Scientist: The target is a winged helix-turn-helix transcriptional regulator from Cylindrospermopsis.

Target sequence: MPTSLHTTSYLMAQTFHALSDPIRIAVIELLRHRELCVCDLCNALGISQSKLSFHLKILKQTSLVVNRQEGRWIYYSLNLGQFQILEQYLQDIRVNSPVLPLTSFCE

Starting nanobody, numbered sequentially: DVQLQASGGGSVQAGGSLRLSCVASQNTGKFIVEGWYRQVPGSQRERVALIIFGGPDYAGSVEGRFTISRDNAKNSIYLQMNNLKPEDSAVYYCRAVRYRIYWGQGTQVTVSS

Here is the predicted structure of the unmutated complex.
């Protein structure tokens, strides 16, 4: 568990970084209601396949999206489990951060 | 269903300016992508300028000369085209994306030398 917690914290920061880009947010919004192939995403976004591939790699590496191959087509969809992990982290901060009597970290 | 109405095209001498407008028929929420494409006869439509979640993205050939902007109150986007060149002559189409792709009717821009 300790090694998993450290690894999870690093992945958490990478995941928030992945969300901090307008193109990647647009990909997520396009995928909310159906999976889409690379061609569909390129057309909707108005960007090149090479530029889209860069952003899809970042989203996939952080598990925000998943893909599957069907014939020659690669389809992308949201990984809602990863979004639940982010939601739980933010909720924990909101619910479980009482202000405590402070012992100084400065001496 | 969303309808897009483009306007503001016309004829201008090289070095001149034009401002295109595109009004959406409904403001049912924010579009994921919105902007302008252009087409010369015999070619496919090419990207000119887009707003992707509020961030502008320009084709290299127009960067520094064209500016895309949005007026939420008027449910409109604009393309300010400065220092126009004959190569900018085309039919300009506004485009928006939400659940599907919406295209406006074209507006002709003609730049003479």
């Amino acid at each position: 568990m300790p090694t998993s917690l450290h690894t999870t914290s690093y992945l958490m920061a990478q995941t928030f970084h992945a969300l901090s880009d307008p193109i990647r947010i647009a990909v997520i919004e396009l995928l909310r209601h159906r999976e889409l192939c690379v061609c569909d995403l390129c057309n909707a976004l108005g960007i090149s396949q090479s530029k889209l591939s860069f952003h899809l790699k970042i989203l996939k590496q952080t598990s925000l999206v998943v893909n599957r191959q069907e014939g020659r087509w690669i389809y992308y969809s949201l990984n809602l489990g990863q979004f639940q992990i982010l939601e739980q982290y933010l909720q924990d901060i909101r619910v479980n951060s009482p202000v405590l009597p402070l012992t100084s970290f400065c001496e | 269903d969303v309808q897009l109405q483009a306007s503001g095209g016309g004829s201008v001498q090289a070095g001149g300016s034009l401002r295109l407008s595109c009004v959406a028929s409904q403001n049912t929420g924010k579009f994921i992508v919105e902007g302008w494409y252009r087409q010369v006869p015999g070619s496919q439509r090419e990207r000119v300028a887009l707003i992707i979640f509020g961030g502008p993205d320009y084709a290299g050939s127009v960067e520094g000369r064209f500016t895309i902007s949005r007026d939420n109150a008027k449910n409109s986007i604009y393309l300010q085209m400065n220092n126009l060149k004959p190569e900018d002559s085309a039919v300009y189409y506004c485009r928006a994306v939400r659940y599907r792709i919406y295209w406006g009717q074209g507006t002709q821009v003609t730049v003479s030398s």

Colleague: Every structure and binding effect here is a computational prediction, not a measurement.

Scientist: Round one pairs p.Arg95Val and p.Tyr99Leu in the binder's CDR3. Arg95 hydrogen-bonds to the target backbone at Asn43 and Ala44, and Tyr99 rests against target His33.

Colleague: The pair is predicted to destabilize the complex, and no reliable pose emerges. Valine's side chain cannot make those hydrogen bonds, though either substitution could be responsible.

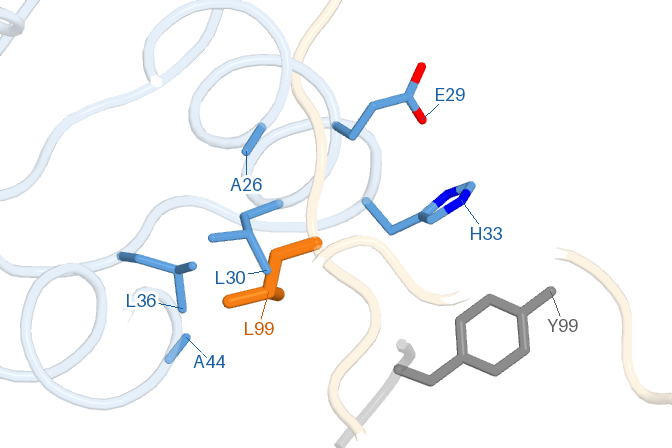
p.Tyr99Leu overlaid on the earlier pose near target Glu29, Leu30 and His33, with the old side chain gray, the new orange and target residues blue. Only one of the repeated predictions is pictured each time, with dashes for its possible hydrogen bonds; the text follows the consensus of the predictions, so the two can differ.

Scientist: What about p.Val97Leu? This CDR3 valine grazes target Leu30 and Ala44.

Colleague: The modelled interface deteriorates, leaving the placement uncertain. There may be no room for a longer side chain.

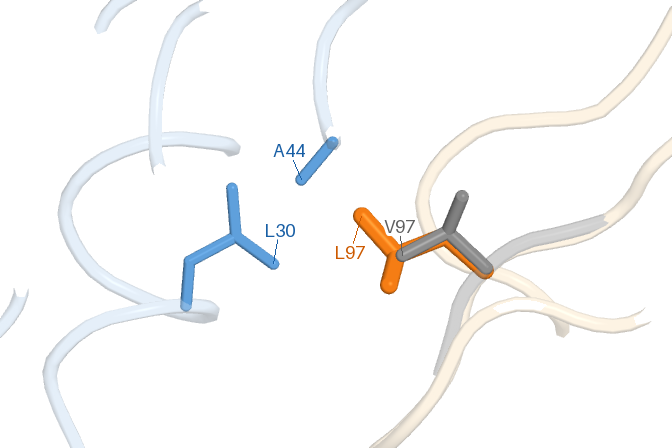
p.Val97Leu overlaid on the earlier pose, with target Leu30 and Ala44.

Scientist: In CDR1, p.Val33Glu replaces a valine that sits against target Leu45.

Colleague: That is predicted to destabilize the complex, with no dependable pose. A charge is probably a poor partner for leucine.

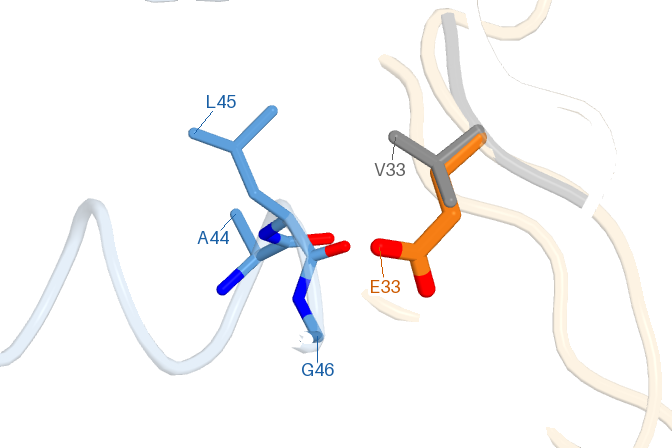
p.Val33Glu overlaid on the earlier pose, with target Ala44, Leu45 and Gly46.

Scientist: And p.Phe53Met in CDR2? The ring lies along a target helix, touching Pro22, Ile25, Ala26 and Glu29.

Colleague: The modelled interface improves, making this the best design so far. Methionine keeps those partners, and binder Arg47 gains a hydrogen bond to the backbone of target Gly46. A flexible hydrophobic chain may follow the helix more closely than a rigid ring.

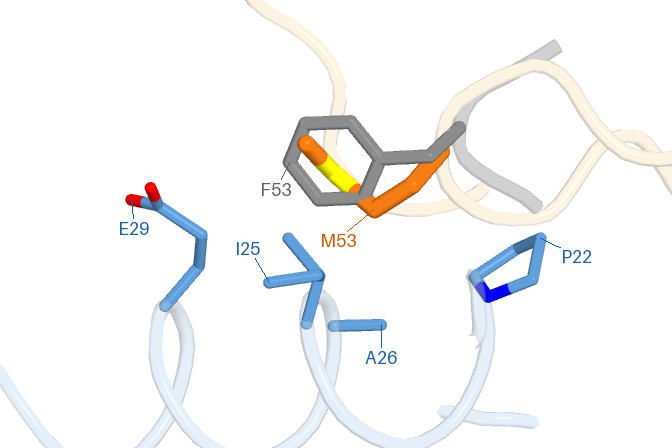
p.Phe53Met with target Pro22, Ile25, Ala26 and Glu29.

Scientist: Building on that, p.Ile32Arg changes a CDR1 contact with target Ala26, Glu29 and Leu30.

Colleague: It is predicted to destabilize the complex severely, and no clear pose remains. Despite Glu29 nearby, a long, charged chain probably fits poorly against alanine and leucine.

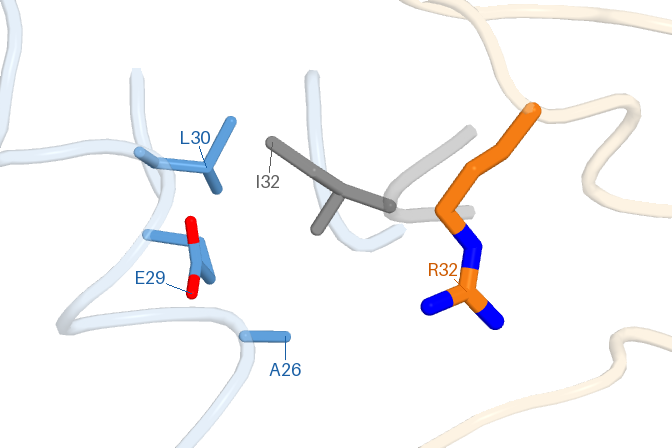
p.Ile32Arg overlaid on the earlier pose, with target Ala26, Glu29 and Leu30.

Scientist: Next come p.Leu50Glu and p.Gly55Lys in CDR2. Leu50 covers target Gly46, while Gly55 skims target Pro22.

Colleague: The modelled interface deteriorates sharply, with no trustworthy placement. Both put charges at nonpolar contacts, a plausible cost that cannot be divided between them.

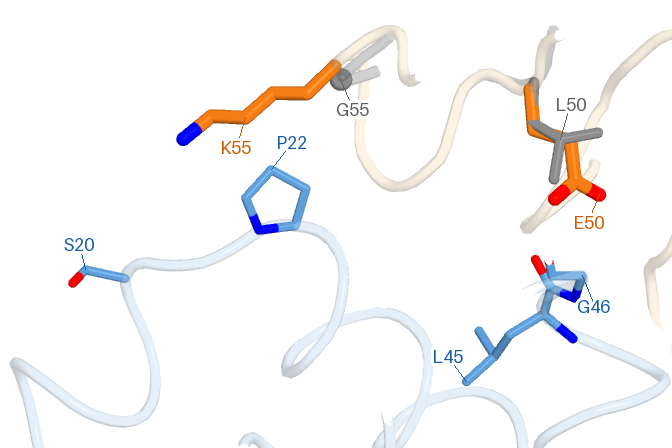
p.Leu50Glu and p.Gly55Lys overlaid on the earlier pose, with target Pro22, Leu45 and Gly46.

Scientist: How do p.Met53Val and p.Ile101Leu fare? Met53 spans the target helix from Pro22 to Glu29, and Ile101 in CDR3 brushes target Asn43.

Colleague: Together they are predicted to destabilize the complex greatly, leaving its arrangement unresolved. Valine may lack the necessary reach, but Leu101 could also matter.

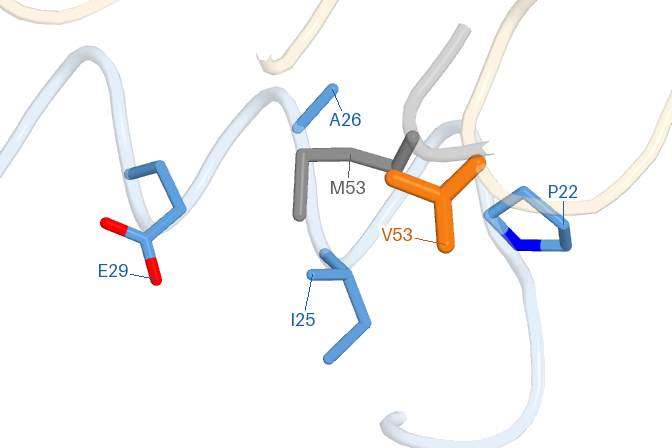
p.Met53Val with target Pro22, Ile25, Ala26 and Glu29.

Scientist: And p.Ile101Tyr alone, at that light contact with target Asn43?

Colleague: The modelled interface deteriorates badly, and the pose becomes uncertain. So faint a contact hardly explains it. Perhaps the ring crowds the target or disturbs CDR3.

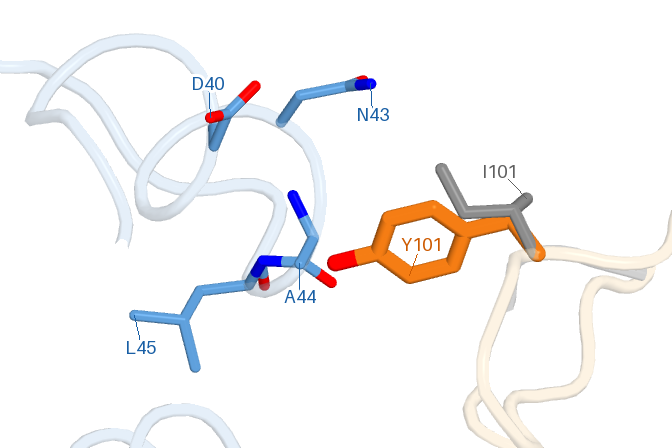
p.Ile101Tyr overlaid on the earlier pose, with target Asp40, Asn43 and Ala44.

Scientist: This round combines p.Pro56Leu and p.Tyr99Arg. Pro56 in CDR2 has no consistent target contact, and Tyr99 meets target His33.

Colleague: The combination is predicted to stabilize the complex, and both carry forward. Arg99 still lies against His33, while Leu56 finds no steady partner. The contacts don't explain the gain or show which substitution supplies it.

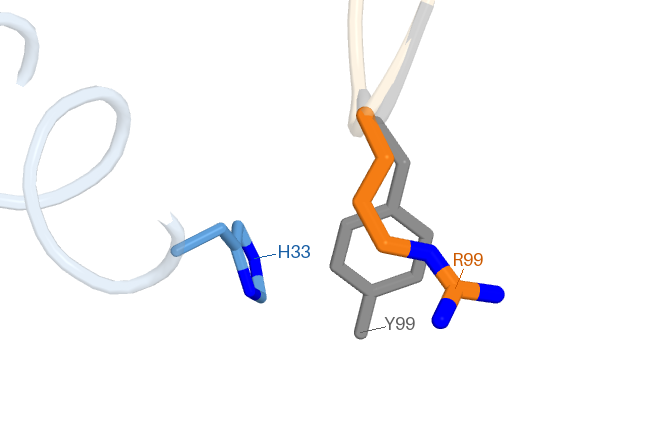
p.Tyr99Arg with target His33.

Scientist: What of p.Ile32Phe with p.Ile52Val? Ile32 touches target Ala26, Glu29 and Leu30, and Ile52 in CDR2 touches target Ile23.

Colleague: A large deterioration of the modelled interface follows, without a credible pose. The ring might crowd the helix, or valine might leave a gap.

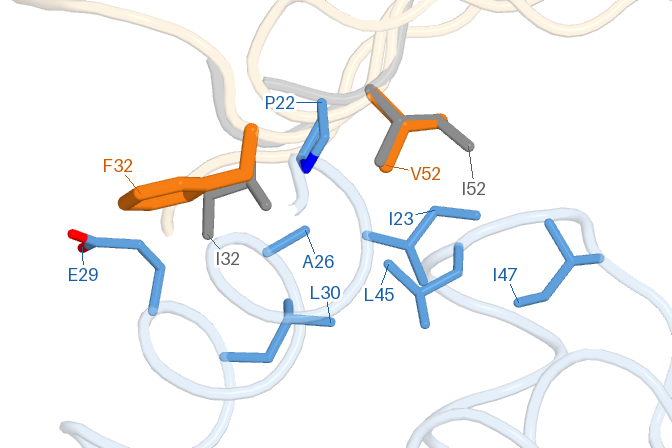
p.Ile32Phe and p.Ile52Val overlaid on the earlier pose, with target Ile23, Ala26, Glu29 and Leu30.

Scientist: Consider p.Leu50Pro and p.Asp57Met in CDR2. Leu50 contacts target Gly46, and Asp57 forms a salt bridge with target Lys51.

Colleague: They are predicted to destabilize the complex strongly, and the binder has no settled position. Methionine cannot keep the salt bridge, and proline may distort the backbone. Either could be the cause.

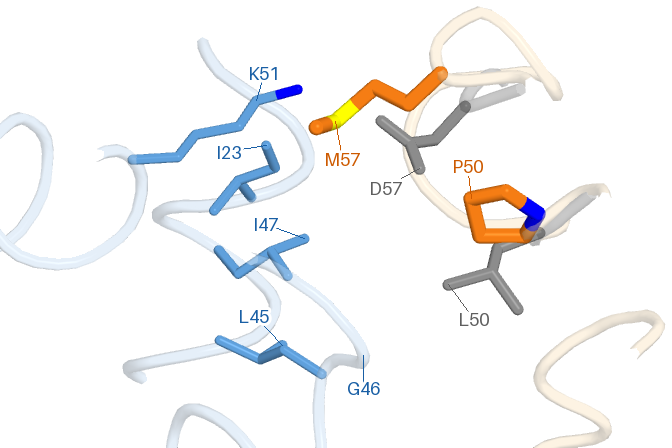
p.Leu50Pro and p.Asp57Met overlaid on the earlier pose, with target Gly46, Ile47 and Lys51.

Scientist: Then p.Glu34Leu, at a CDR1 position without a lasting target contact?

Colleague: The modelled interface is essentially unchanged, so the best design so far keeps glutamate. Leucine makes no regular contact either, which probably explains the indifference.

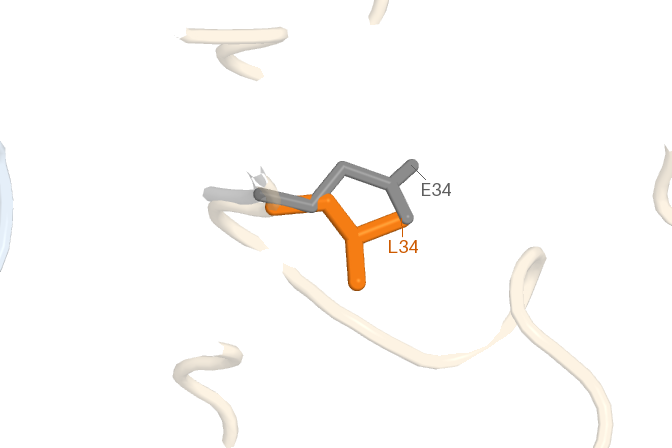
p.Glu34Leu, with no target residue close enough to draw.

Scientist: Take p.Ile52Met with p.Ile101Val. Ile52 leans on target Ile23, and Ile101 just reaches target Asn43.

Colleague: These are predicted to destabilize the complex markedly, with no convincing pose. Both stay hydrophobic, so shape may matter, though their effects cannot be separated.

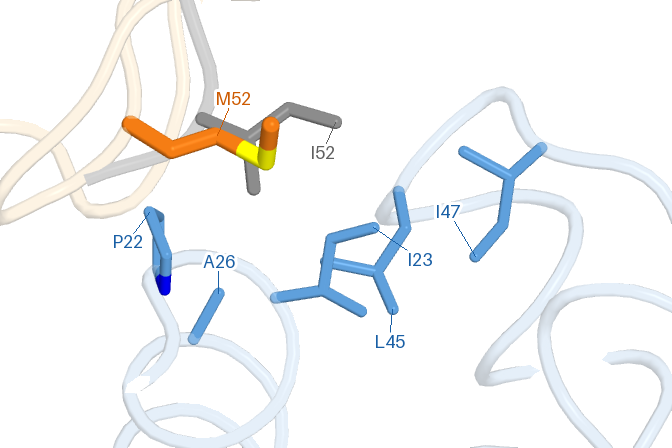
p.Ile52Met with target Pro22, Ile23 and Ala26.

Scientist: What does p.Ile52Val do by itself at the contact with target Ile23?

Colleague: The modelled interface deteriorates. Valine still touches Ile23, but binder Leu50 loses target Gly46, so the missing methyl group may help seat CDR2. The heavier loss in round ten suggests that Phe32 added its own cost.

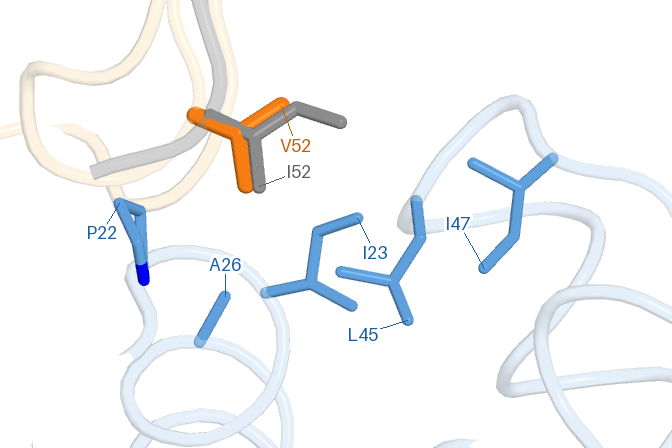
p.Ile52Val with target Ile23, Leu45 and Ile47.

Scientist: Suppose p.Ile52Val accompanies p.Arg99His, changing the contacts with target Ile23 and His33, respectively.

Colleague: That pair is predicted to destabilize the complex. Val52 retains Ile23, while His99 trades the His33 contact for a backbone hydrogen bond with target Arg34. Histidine apparently does not make up for the shorter valine.

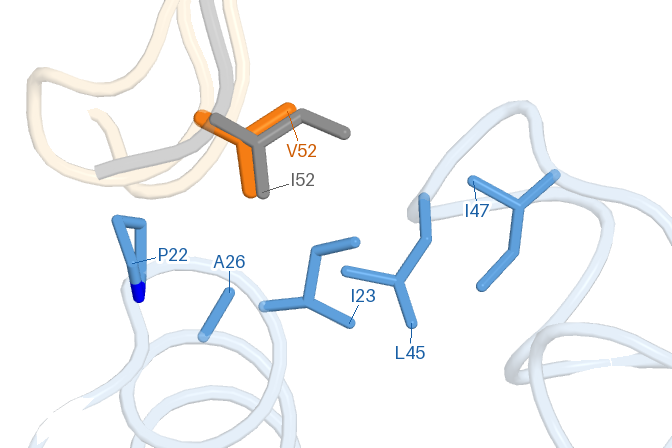
p.Ile52Val with target Pro22, Ile23 and Ala26.

Scientist: How about p.Ile32Met and p.Met53Phe? Both old residues touch target Ala26 and Glu29, with Ile32 also reaching Leu30, and Met53 reaching Pro22 and Ile25.

Colleague: The modelled interface deteriorates steeply, and no pose is dependable. This undoes the earlier gain at 53, but the starting design accommodated phenylalanine, so Met32 may add to the damage.

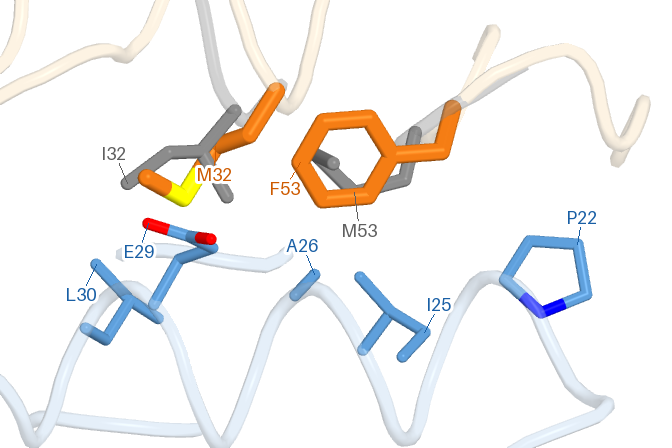
p.Ile32Met and p.Met53Phe with target Pro22, Ala26, Glu29 and Leu30.

Scientist: Now p.Gly55Leu and p.Arg100Asp. Gly55 hardly reaches target Pro22, and Arg100 in CDR3 has no regular target partner.

Colleague: They are predicted to stabilize the complex, and both join the best design so far. Leu55 nestles against target Pro22 and Ile23, while Asp100 lightly touches target Arg34. Added hydrophobic contact and a more compatible charge could each help, but neither is isolated.

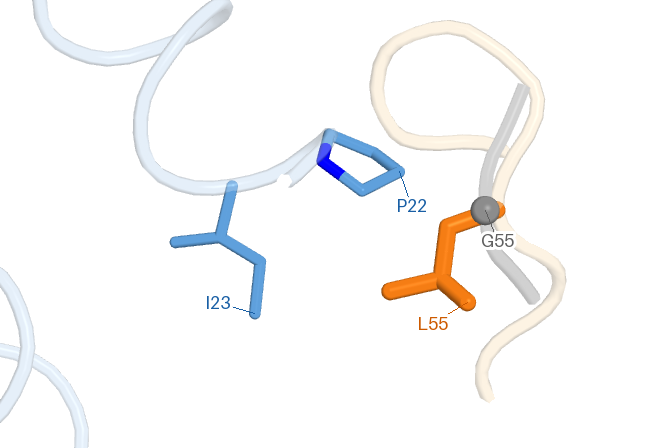
p.Gly55Leu with target Pro22 and Ile23.

Scientist: And p.Val33Met, where valine meets target Leu45?

Colleague: The modelled interface deteriorates greatly. Methionine only grazes target Ala44 and Leu45, while binder Ile52 loses target Ile23 and binder Met53 loses target Glu29. The longer chain may push the binder away from the helix.

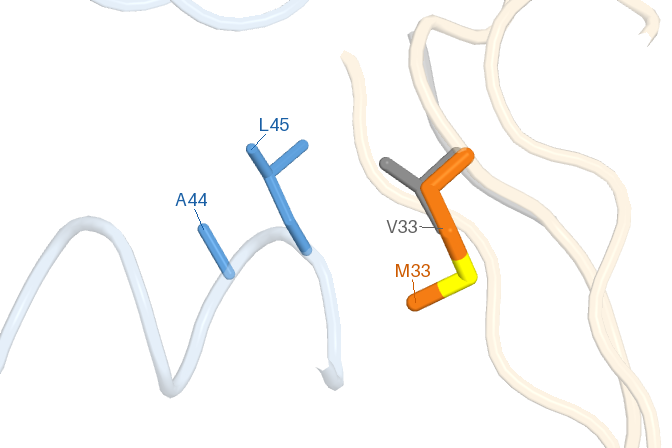
p.Val33Met with target Ala44 and Leu45.

Scientist: Which design is best overall?

Colleague: The one carrying p.Phe53Met, p.Gly55Leu, p.Pro56Leu, p.Tyr99Arg and p.Arg100Asp. Its modelled interface improves greatly on the start, though the prediction is only moderately confident.

Final sequence: DVQLQASGGGSVQAGGSLRLSCVASQNTGKFIVEGWYRQVPGSQRERVALIIMGLLDYAGSVEGRFTISRDNAKNSIYLQMNNLKPEDSAVYYCRAVRRDIYWGQGTQVTVSS

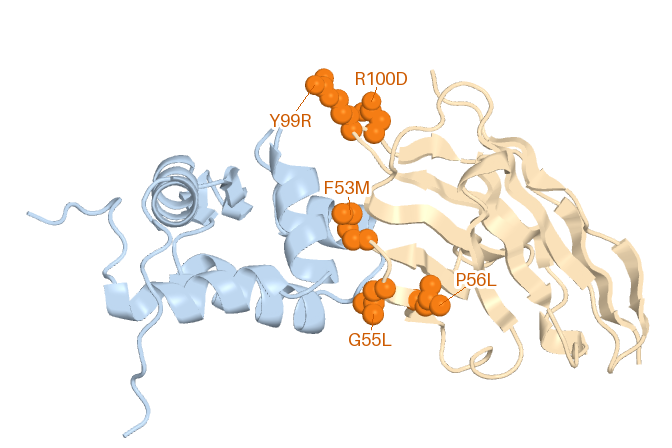
The final complex, with the target pale blue, the binder pale orange and side chains that differ from the start as orange spheres.

Scientist: So what does this target want from a binder?

Colleague: The predictions favor closely fitted hydrophobic side chains along the target helix from Pro22 to Leu30: branched Ile32 and Ile52, flexible Met53 and probably Leu55. Compact Val33 and Val97 suit target Leu45 and Ala44, with Leu50 over target Gly46.

Polar contacts complete the modelled interface. Binder Arg95 hydrogen-bonds to the target backbone at Asn43 and Ala44, while binder Arg99 bonds to target His33 and, through a backbone hydrogen bond, Arg34. Support for these arginines, Leu50 and Leu55 comes from paired substitutions, so it is less certain.

The predictions argue against charges at binder positions 32 and 33, longer chains at 33 and 97, shortening Ile52, and a bulky ring at 101. Even swapping one hydrophobic residue for another can be costly where the fit is close.